Biochemist: The target is a winged helix-turn-helix domain-containing protein from Halobacteriales: MSERQPAEWMCNLDERIMELLKREGWATARHIERTMRMNASKGRSYERLRMLTYAGLVAPIFEDSTMYELTREGQMYLAGELDAQHQPRPNPQAV

The starting antibody Fv, numbered sequentially along each chain, is: VH: EVQLVQSGAEVKKPGESLRISCKGSGYTSYAIILTWVRQMPGKGLEWMGRIYLDSSDTNYSPSFQGHVTISADKSISTAYLQWSSLKASDTAMYYCARLVGLRALIFAYWGQGTLVTVSS VL: DIQMTQSPSSLSASVGDRVTITCRASQSIGEDLNWYQQKPGKAPKLLIYAADDLASGVPSRFSGSGSGTDFTLTISSLQPEDFATYYCQQGSGSYPITFGQGTKVEIK

Predicted structure:
């Protein structure tokens, strides 16, 4: 119903990752690489998973887990119910 | 961190009713699925059924359909396993676990277990 | 229903031994096979998921392999704390969810 409200740092792969997580429940960077029809190398996908995690849109299932799942905020984003610009802005170097 | 805390051990007589609980905390996921697993003394693990915490949508193992009731109270993040009339053969350890995935299913987190003893 | 058969049902081994446990599914489950460790008096714990991926905090002496119907759990150098029962579980999304019957590992 509502249009998604992306932040400027987000890219198309981020959208596809969150959609996959909603559909399948969890994914790894390797699984994303194997199933995506776009350029989604394991390294690229892991980078996006970290960015999405910092923004609170996805989360690892366990501490140090390679498996990620969609958060409540991530589902709200996909439904157009959350403005991603109001989430923490990812900075991979900040931590 | 996700934690699942189960209600305490129970000693019951045949024919009595019982409800045991599993309370979760630390969830960040959009959808939470809780499941119950029976382990009879000295035996293996048997999946009993699962429930979506939010919608109360349930699926039972054929072996347990009609024998137990699985329910939830999402306001307190709690799932329940209930018998209307216990039998001695219900004596077992009962675990709750968080089931993750839709395509590929994993028991990611486990509660500490609830020992149910049914004897005359 | 997908039946899971583990072999052996039990084994005894010495500290330092290589231990191998197998699990066979009655029909193909791809790579959707998980392994759990259960120590006496404790809840099961996820050990390996998706046939070969180690769960958080699991020592590297544990490894998994296989696809389709035949899967293997290996402990490369058995330690005293590895005394436990190990279960495989099919996670292919097919209900009912089923476990293998378990493999009890005893230290000599």
């Amino acid at each position: 119903m509502s249009e998604r409200q992306p932040a400027e740092w987000m890219c198309n792969l981020d959208e596809r990752i969150m959609e996959l997580l909603k559909r399948e429940g969890w994914a790894t960077a390797r699984h994303i690489e194997r199933t995506m029809r776009m350029n989604a190398s394991k390294g690229r996908s892991y980078e996006r998973l970290r960015m999405l995690t910092y923004a609170g849109l996805v989360a690892p299932i366990f501490e140090d887990s390679t498996m990620y799942e969609l958060t409540r905020e991530g589902q709200m984003y996909l439904a157009g119910e959350l403005d991603a610009q109001h989430q923490p802005r990812p900075n991979p170097q900040a931590v | 961190e996700v934690q699942l805390v189960q209600s305490g051990a129970e000693v019951k007589k045949p024919g009595e009713s019982l409800r045991i609980s599993c309370k979760g905390s630390g969830y960040t996921s959009y959808a939470i699925i809780l499941t119950w697993v029976r382990q009879m003394p000295g035996k293996g693990l048997e999946w009993m059924g699962r429930i979506y915490l939010d919608s109360s949508d349930t699926n039972y193992s054929p072996s347990f359909q009609g024998h137990v009731t699985i329910s939830a109270d999402k306001s307190i993040s709690t799932a329940y396993l209930q018998w209307s009339s216990l039998k001695a053969s219900d004596t077992a350890m009962y675990y709750c676990a968080r089931l993750v995935g839709l395509r590929a299913l994993i028991f990611a987190y486990w509660g500490q277990g609830t020992l149910v003893t049914v004897s005359s | 229903d997908i039946q899971m058969t583990q072999s052996p049902s039990s084994l005894s081994a010495s500290v330092g031994d290589r231990v191998t446990i197998t699990c066979r599914a009655s029909q193909s489950i791809g790579e959707d096979l998980n392994w759990y460790q259960q120590k006496p008096g404790k809840a099961p714990k996820l050990l390996i998921y998706a046939a070969d991926d180690l769960a958080s905090g699991v020592p590297s002496r544990f490894s998994g392999s296989g696809s389709g119907t035949d899967f293997t759990l290996t402990i490369s150098s058995l330690q005293p704390e590895d005394f436990a029962t190990y279960y495989c579980q099919q996670g292919s999304g097919s209900y009912p969810i089923t476990f293998g019957q378990g493999t009890k590992v005893e230290i000599k």

How does it sit?

Structural biologist: Heavy-chain CDR-H3 spans target E24, W26, I61 and F62, while CDR-H1 lies along target E69 to R72. The light chain also meets target W26 and F62. All structures and binding effects here are computed and would need confirming by experiment.

Biochemist: The start is our first reference. Heavy-chain L102 touches target E24, and heavy-chain A104 touches target W26. What should L102V+A104K do to binding?

Structural biologist: Little change is expected, so the reference stays. The lysine adds a salt bridge to target E24 and a hydrogen bond to target H31, without evident benefit.

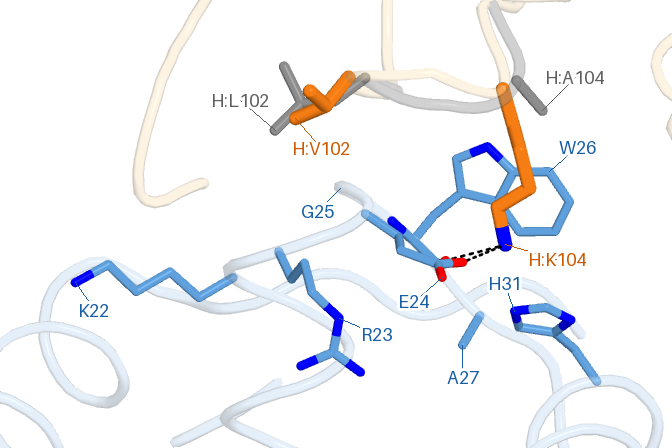
Heavy-chain L102V+A104K near target E24, W26 and H31, with old side chains gray, new ones orange and target residues blue. Throughout, dashed lines are the polar contacts of just the one model drawn; a bond that most other predictions lack is treated as absent in the text.

Biochemist: Heavy-chain T28 and S29 hydrogen-bond to target R72 and E69, respectively. Where does T28W+S29Y stand?

Structural biologist: Behind the reference in predicted binding. The tyrosine rests against target A59, E69 and T71, but the tryptophan finds no stable partner. Backbone bonds to target L70 and R72 disappear, suggesting that the bulk displaces the loop.

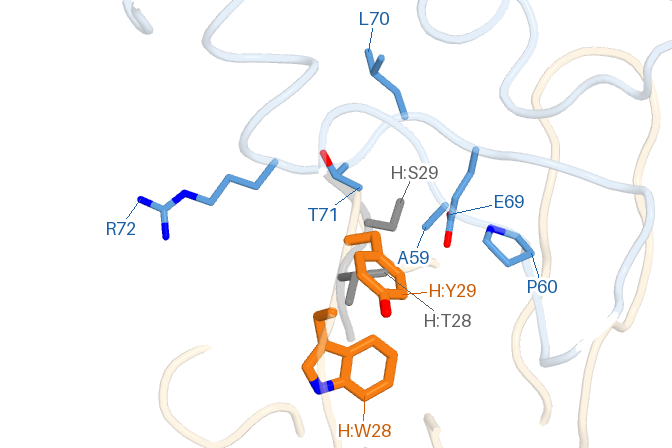
Heavy-chain T28W+S29Y near target E69, T71 and R72.

Biochemist: Heavy-chain G101 grazes target E24 to W26; light-chain Y49 contacts target W26 and M67 and hydrogen-bonds to T66. Does G101R+Y49F push affinity up or down?

Structural biologist: Sharply down, by prediction. No reliable pose emerges, so contacts cannot explain it. Possibly the loop needs glycine's smallness or flexibility.

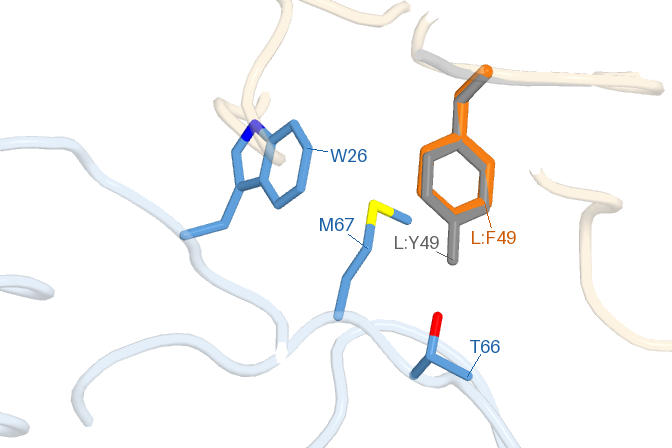
Light-chain Y49F, overlaid on the earlier pose, near target W26, T66 and M67.

Biochemist: Heavy-chain Y30 meets target L70, R72 and Q75, and heavy-chain A104 meets target W26. What effect should Y30F+A104S have?

Structural biologist: It is expected to enhance binding, and both swaps carry forward. Serine keeps alanine's contacts, while phenylalanine settles against target K22, L70 and Q75. Light-chain D53 also gains a salt bridge to target R30. Either swap could be responsible.

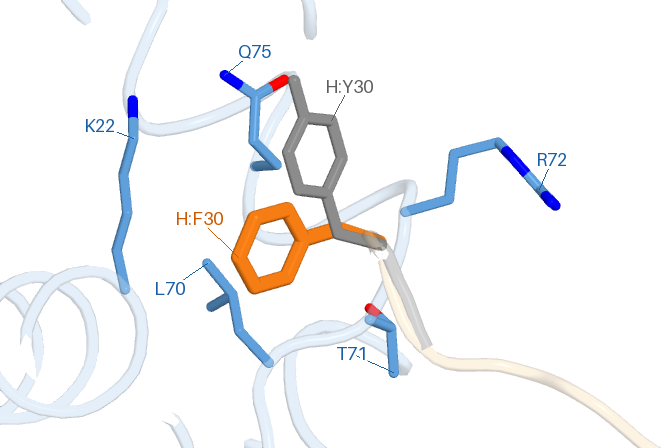
Heavy-chain Y30F near target K22, L70 and Q75.

Biochemist: That heavy-chain F30 also has a backbone bond to target L70, and light-chain Y49 still bonds to target T66. Where does F30R+Y49F stand?

Structural biologist: Ahead in modelled binding, making it the reference. Arginine pairs with target E69 and bonds to the P60 backbone. Light-chain F49 loses the hydrogen bond but lies against target W26, T28 and M67, a largely nonpolar patch that may suit it. The earlier collapse now looks more attributable to heavy-chain G101R.

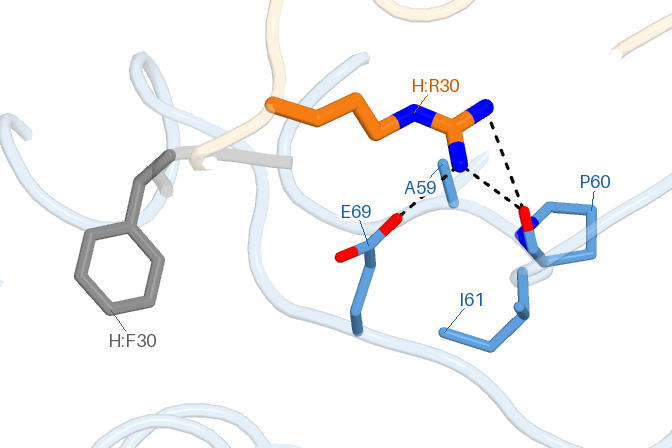
Heavy-chain F30R near target P60 and E69, with the old binder overlaid on the new pose.

Biochemist: Heavy-chain R103 forms a salt bridge with target E24, and light-chain F49 covers that patch. Up or down for R103I+F49Y?

Structural biologist: Predicted affinity goes far down. Isoleucine touches target E24 without pairing its charge, and tyrosine regains target T66, while light-chain D52 loses target R34. The lost salt bridges may outweigh the restored hydrogen bond.

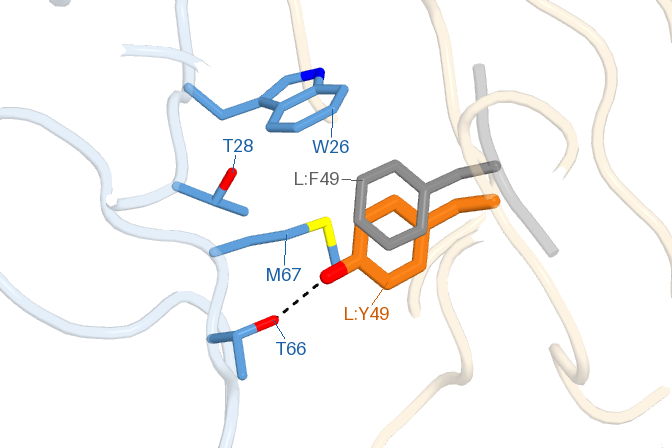
Light-chain F49Y near target W26, T66 and M67.

Biochemist: Heavy-chain R30 pairs with target E69, and light-chain D52 with target R30 and R34. What do you expect from R30F+D52E?

Structural biologist: Essentially no effect on computed binding, so neither is kept. Glutamate preserves both light-chain bridges, and CDR-H1 bonds to the backbone of target L70 and R72, perhaps compensating for the missing arginine.

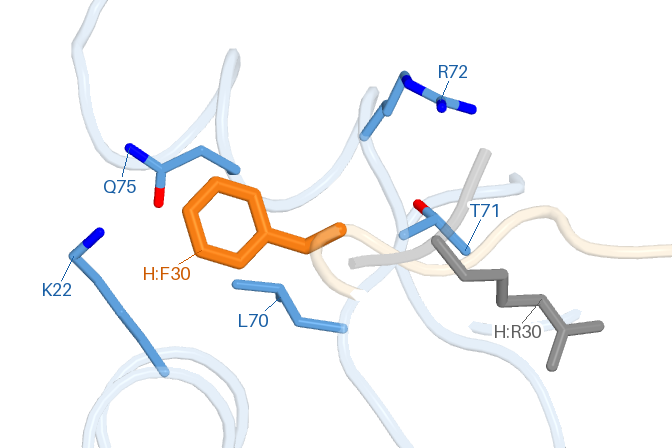
Heavy-chain R30F near target L70 and Q75, with the old binder overlaid on the new pose.

Biochemist: Heavy-chain A108 skims target I61 and F62; light-chain F49 covers target W26, T28 and M67. How does A108V+F49Y compare?

Structural biologist: It is predicted to fall far behind the reference. Valine packs closer and tyrosine bonds to target T66, but light-chain A50 and D52 lose target W26 and R34, respectively. Both tyrosine reversions share those losses, hinting that the hydroxyl shifts the neighboring loop.

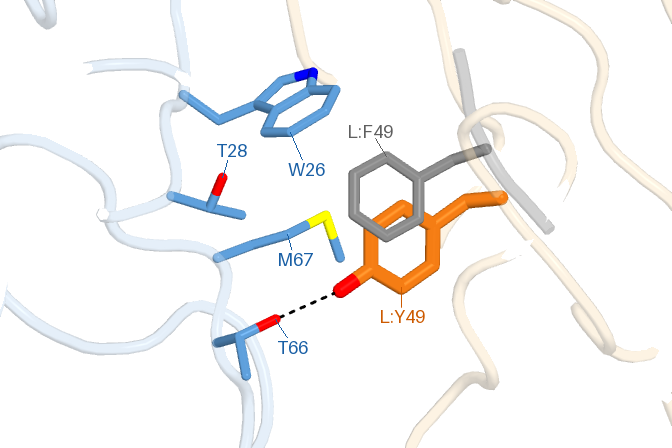
Light-chain F49Y beside target W26, T28, T66 and M67.

Biochemist: Heavy-chain L102 lies against target E24 and G25, and light-chain F49 against the target W26 patch. Which way does L102Y+F49S move affinity?

Structural biologist: Steeply down in the model. Tyrosine retains leucine's contacts, but serine makes no lasting contact, so losing the light-chain ring is the likelier cause.

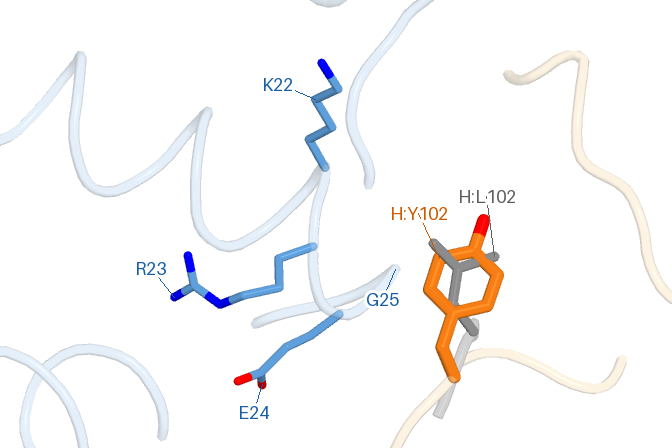
Heavy-chain L102Y near target E24 and G25.

Biochemist: Heavy-chain R30 and R103 pair with target E69 and E24. What should R30F+R103P do?

Structural biologist: It is expected to diminish binding greatly. The pose is too uncertain to read contacts from, but both positive charges are gone, and proline may distort CDR-H3.

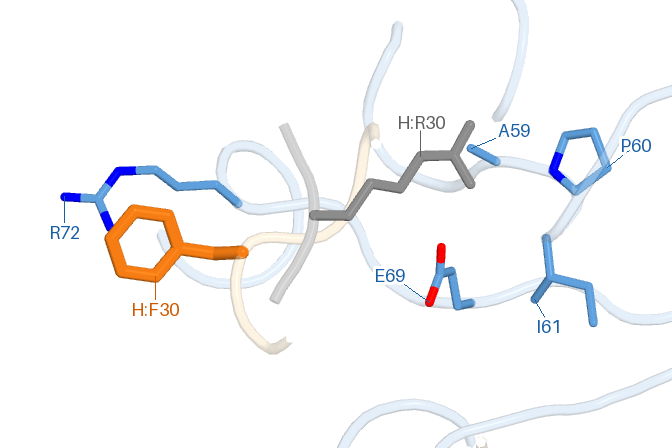
Heavy-chain R30F near target P60 and E69.

Biochemist: Heavy-chain Y109 rests on target I61 and F62; light-chain D52 bridges target R30 and R34. Where does Y109V+D52T land?

Structural biologist: Behind the reference, as computed. Valine hardly reaches target F62, and threonine offers only a hydrogen bond to target R30. Reduced packing and lost charge could both contribute.

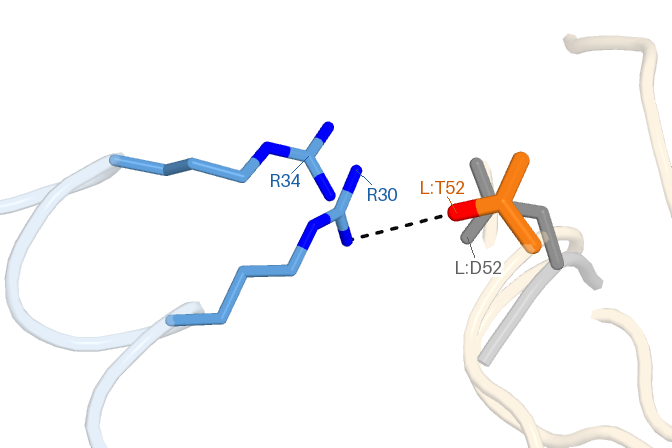
Light-chain D52T near target R30 and R34.

Biochemist: Heavy-chain S29 bonds to target R72 and E73, while heavy-chain A108 brushes target I61 and F62. Up or down for S29N+A108G?

Structural biologist: Neither direction, the prediction suggests, so the reference holds. Asparagine keeps those bonds and adds contact with target T71. The alanine probably has little packing to lose.

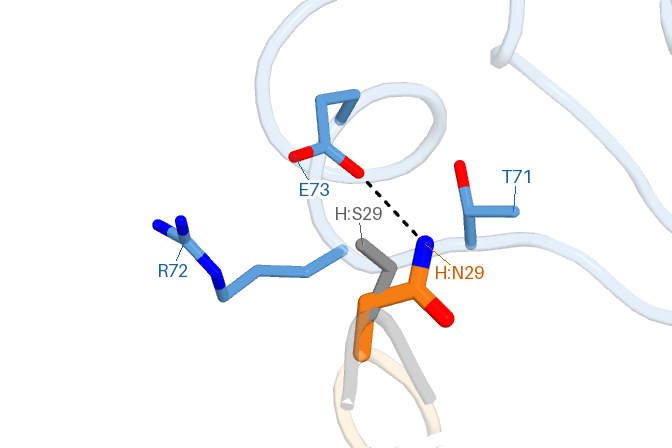
Heavy-chain S29N near target T71, R72 and E73.

Biochemist: Light-chain D53 pairs with target R30, and light-chain S56 bonds to the backbone of target D64 and T66. What is the effect of D53T+S56D?

Structural biologist: Weaker binding is expected. The new aspartate contacts target F62, S65 and T66, but threonine reduces the salt bridge to a hydrogen bond. That loss, or added negative charge near target D64, may be the cost.

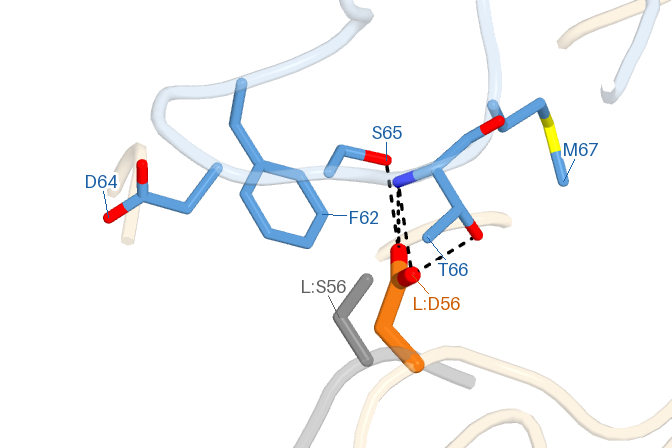
Light-chain S56D near target F62, D64, S65 and T66.

Biochemist: Heavy-chain G101 lightly touches target E24 to W26, and heavy-chain Y109 meets target I61 and F62. Where does G101N+Y109L stand?

Structural biologist: Far behind in predicted binding, with no dependable pose to interpret. Replacing the glycine is again suspect, though losing the aromatic ring may also matter.

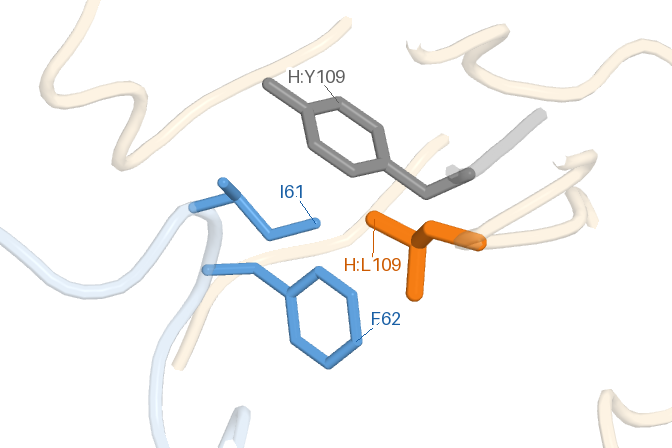
Heavy-chain Y109L near target I61 and F62.

Biochemist: Heavy-chain S29 bonds to target R72 and E73; heavy-chain S104 touches target W26 and bonds to it through the backbone. Does S29N+S104F raise or lower affinity?

Structural biologist: Modelled affinity goes up, and both swaps stay. Asparagine gains target T71 and keeps R72 but loses E73. Phenylalanine lies against target W26 without the hydrogen bond. Since the earlier pair containing S29N is level, aromatic packing is the likelier benefit, although no trial isolates it.

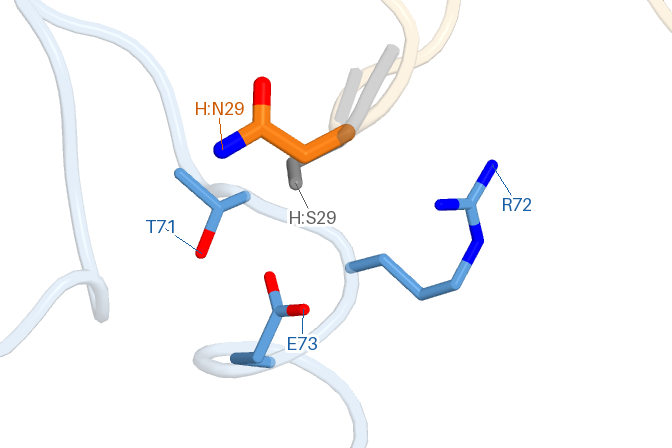
Heavy-chain S29N beside target T71, R72 and E73.

Biochemist: Which design is best overall?

Structural biologist: This one, carrying heavy-chain S29N+Y30R+A104F and light-chain Y49F. Its pose is confidently modelled, and its predicted binding is far better than the start's: VH: EVQLVQSGAEVKKPGESLRISCKGSGYTNRAIILTWVRQMPGKGLEWMGRIYLDSSDTNYSPSFQGHVTISADKSISTAYLQWSSLKASDTAMYYCARLVGLRFLIFAYWGQGTLVTVSS VL: DIQMTQSPSSLSASVGDRVTITCRASQSIGEDLNWYQQKPGKAPKLLIFAADDLASGVPSRFSGSGSGTDFTLTISSLQPEDFATYYCQQGSGSYPITFGQGTKVEIK

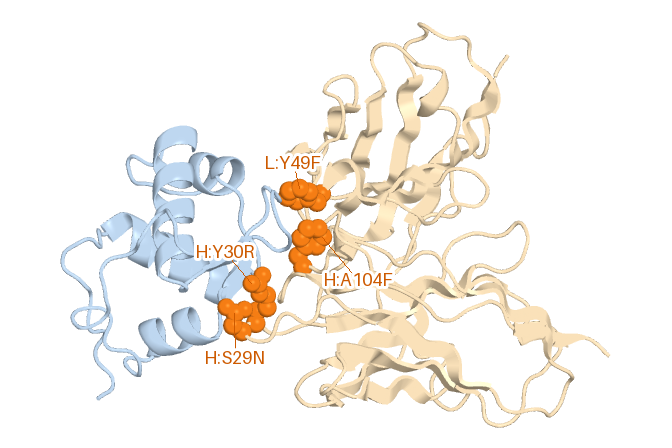
The final complex, with the target pale blue, the binder pale orange and side chains differing from the start as orange spheres.

Biochemist: What does this target want from a binder?

Structural biologist: The predictions favor nonpolar cover for target W26, from heavy-chain F104 and I106 and light-chain F49, and for target I61 and F62, from heavy-chain V100 and Y109. Around that, they favor complementary charges: heavy-chain R30 and R98 for target E69, heavy-chain R103 for target E24, and acids at light-chain 52 and 53 for target R30 and R34. Phenylalanine also appears workable at heavy-chain 30. Backbone bonds from heavy-chain 29 and 102 hold target R72 and E24.

They disfavor replacing heavy-chain G101, crowding heavy-chain 28 and 29 with large rings, shrinking heavy-chain Y109, putting serine or tyrosine at light-chain 49, and neutralizing heavy-chain R103 or those light-chain acids. Because the swaps come in pairs, each single-position preference remains an inference.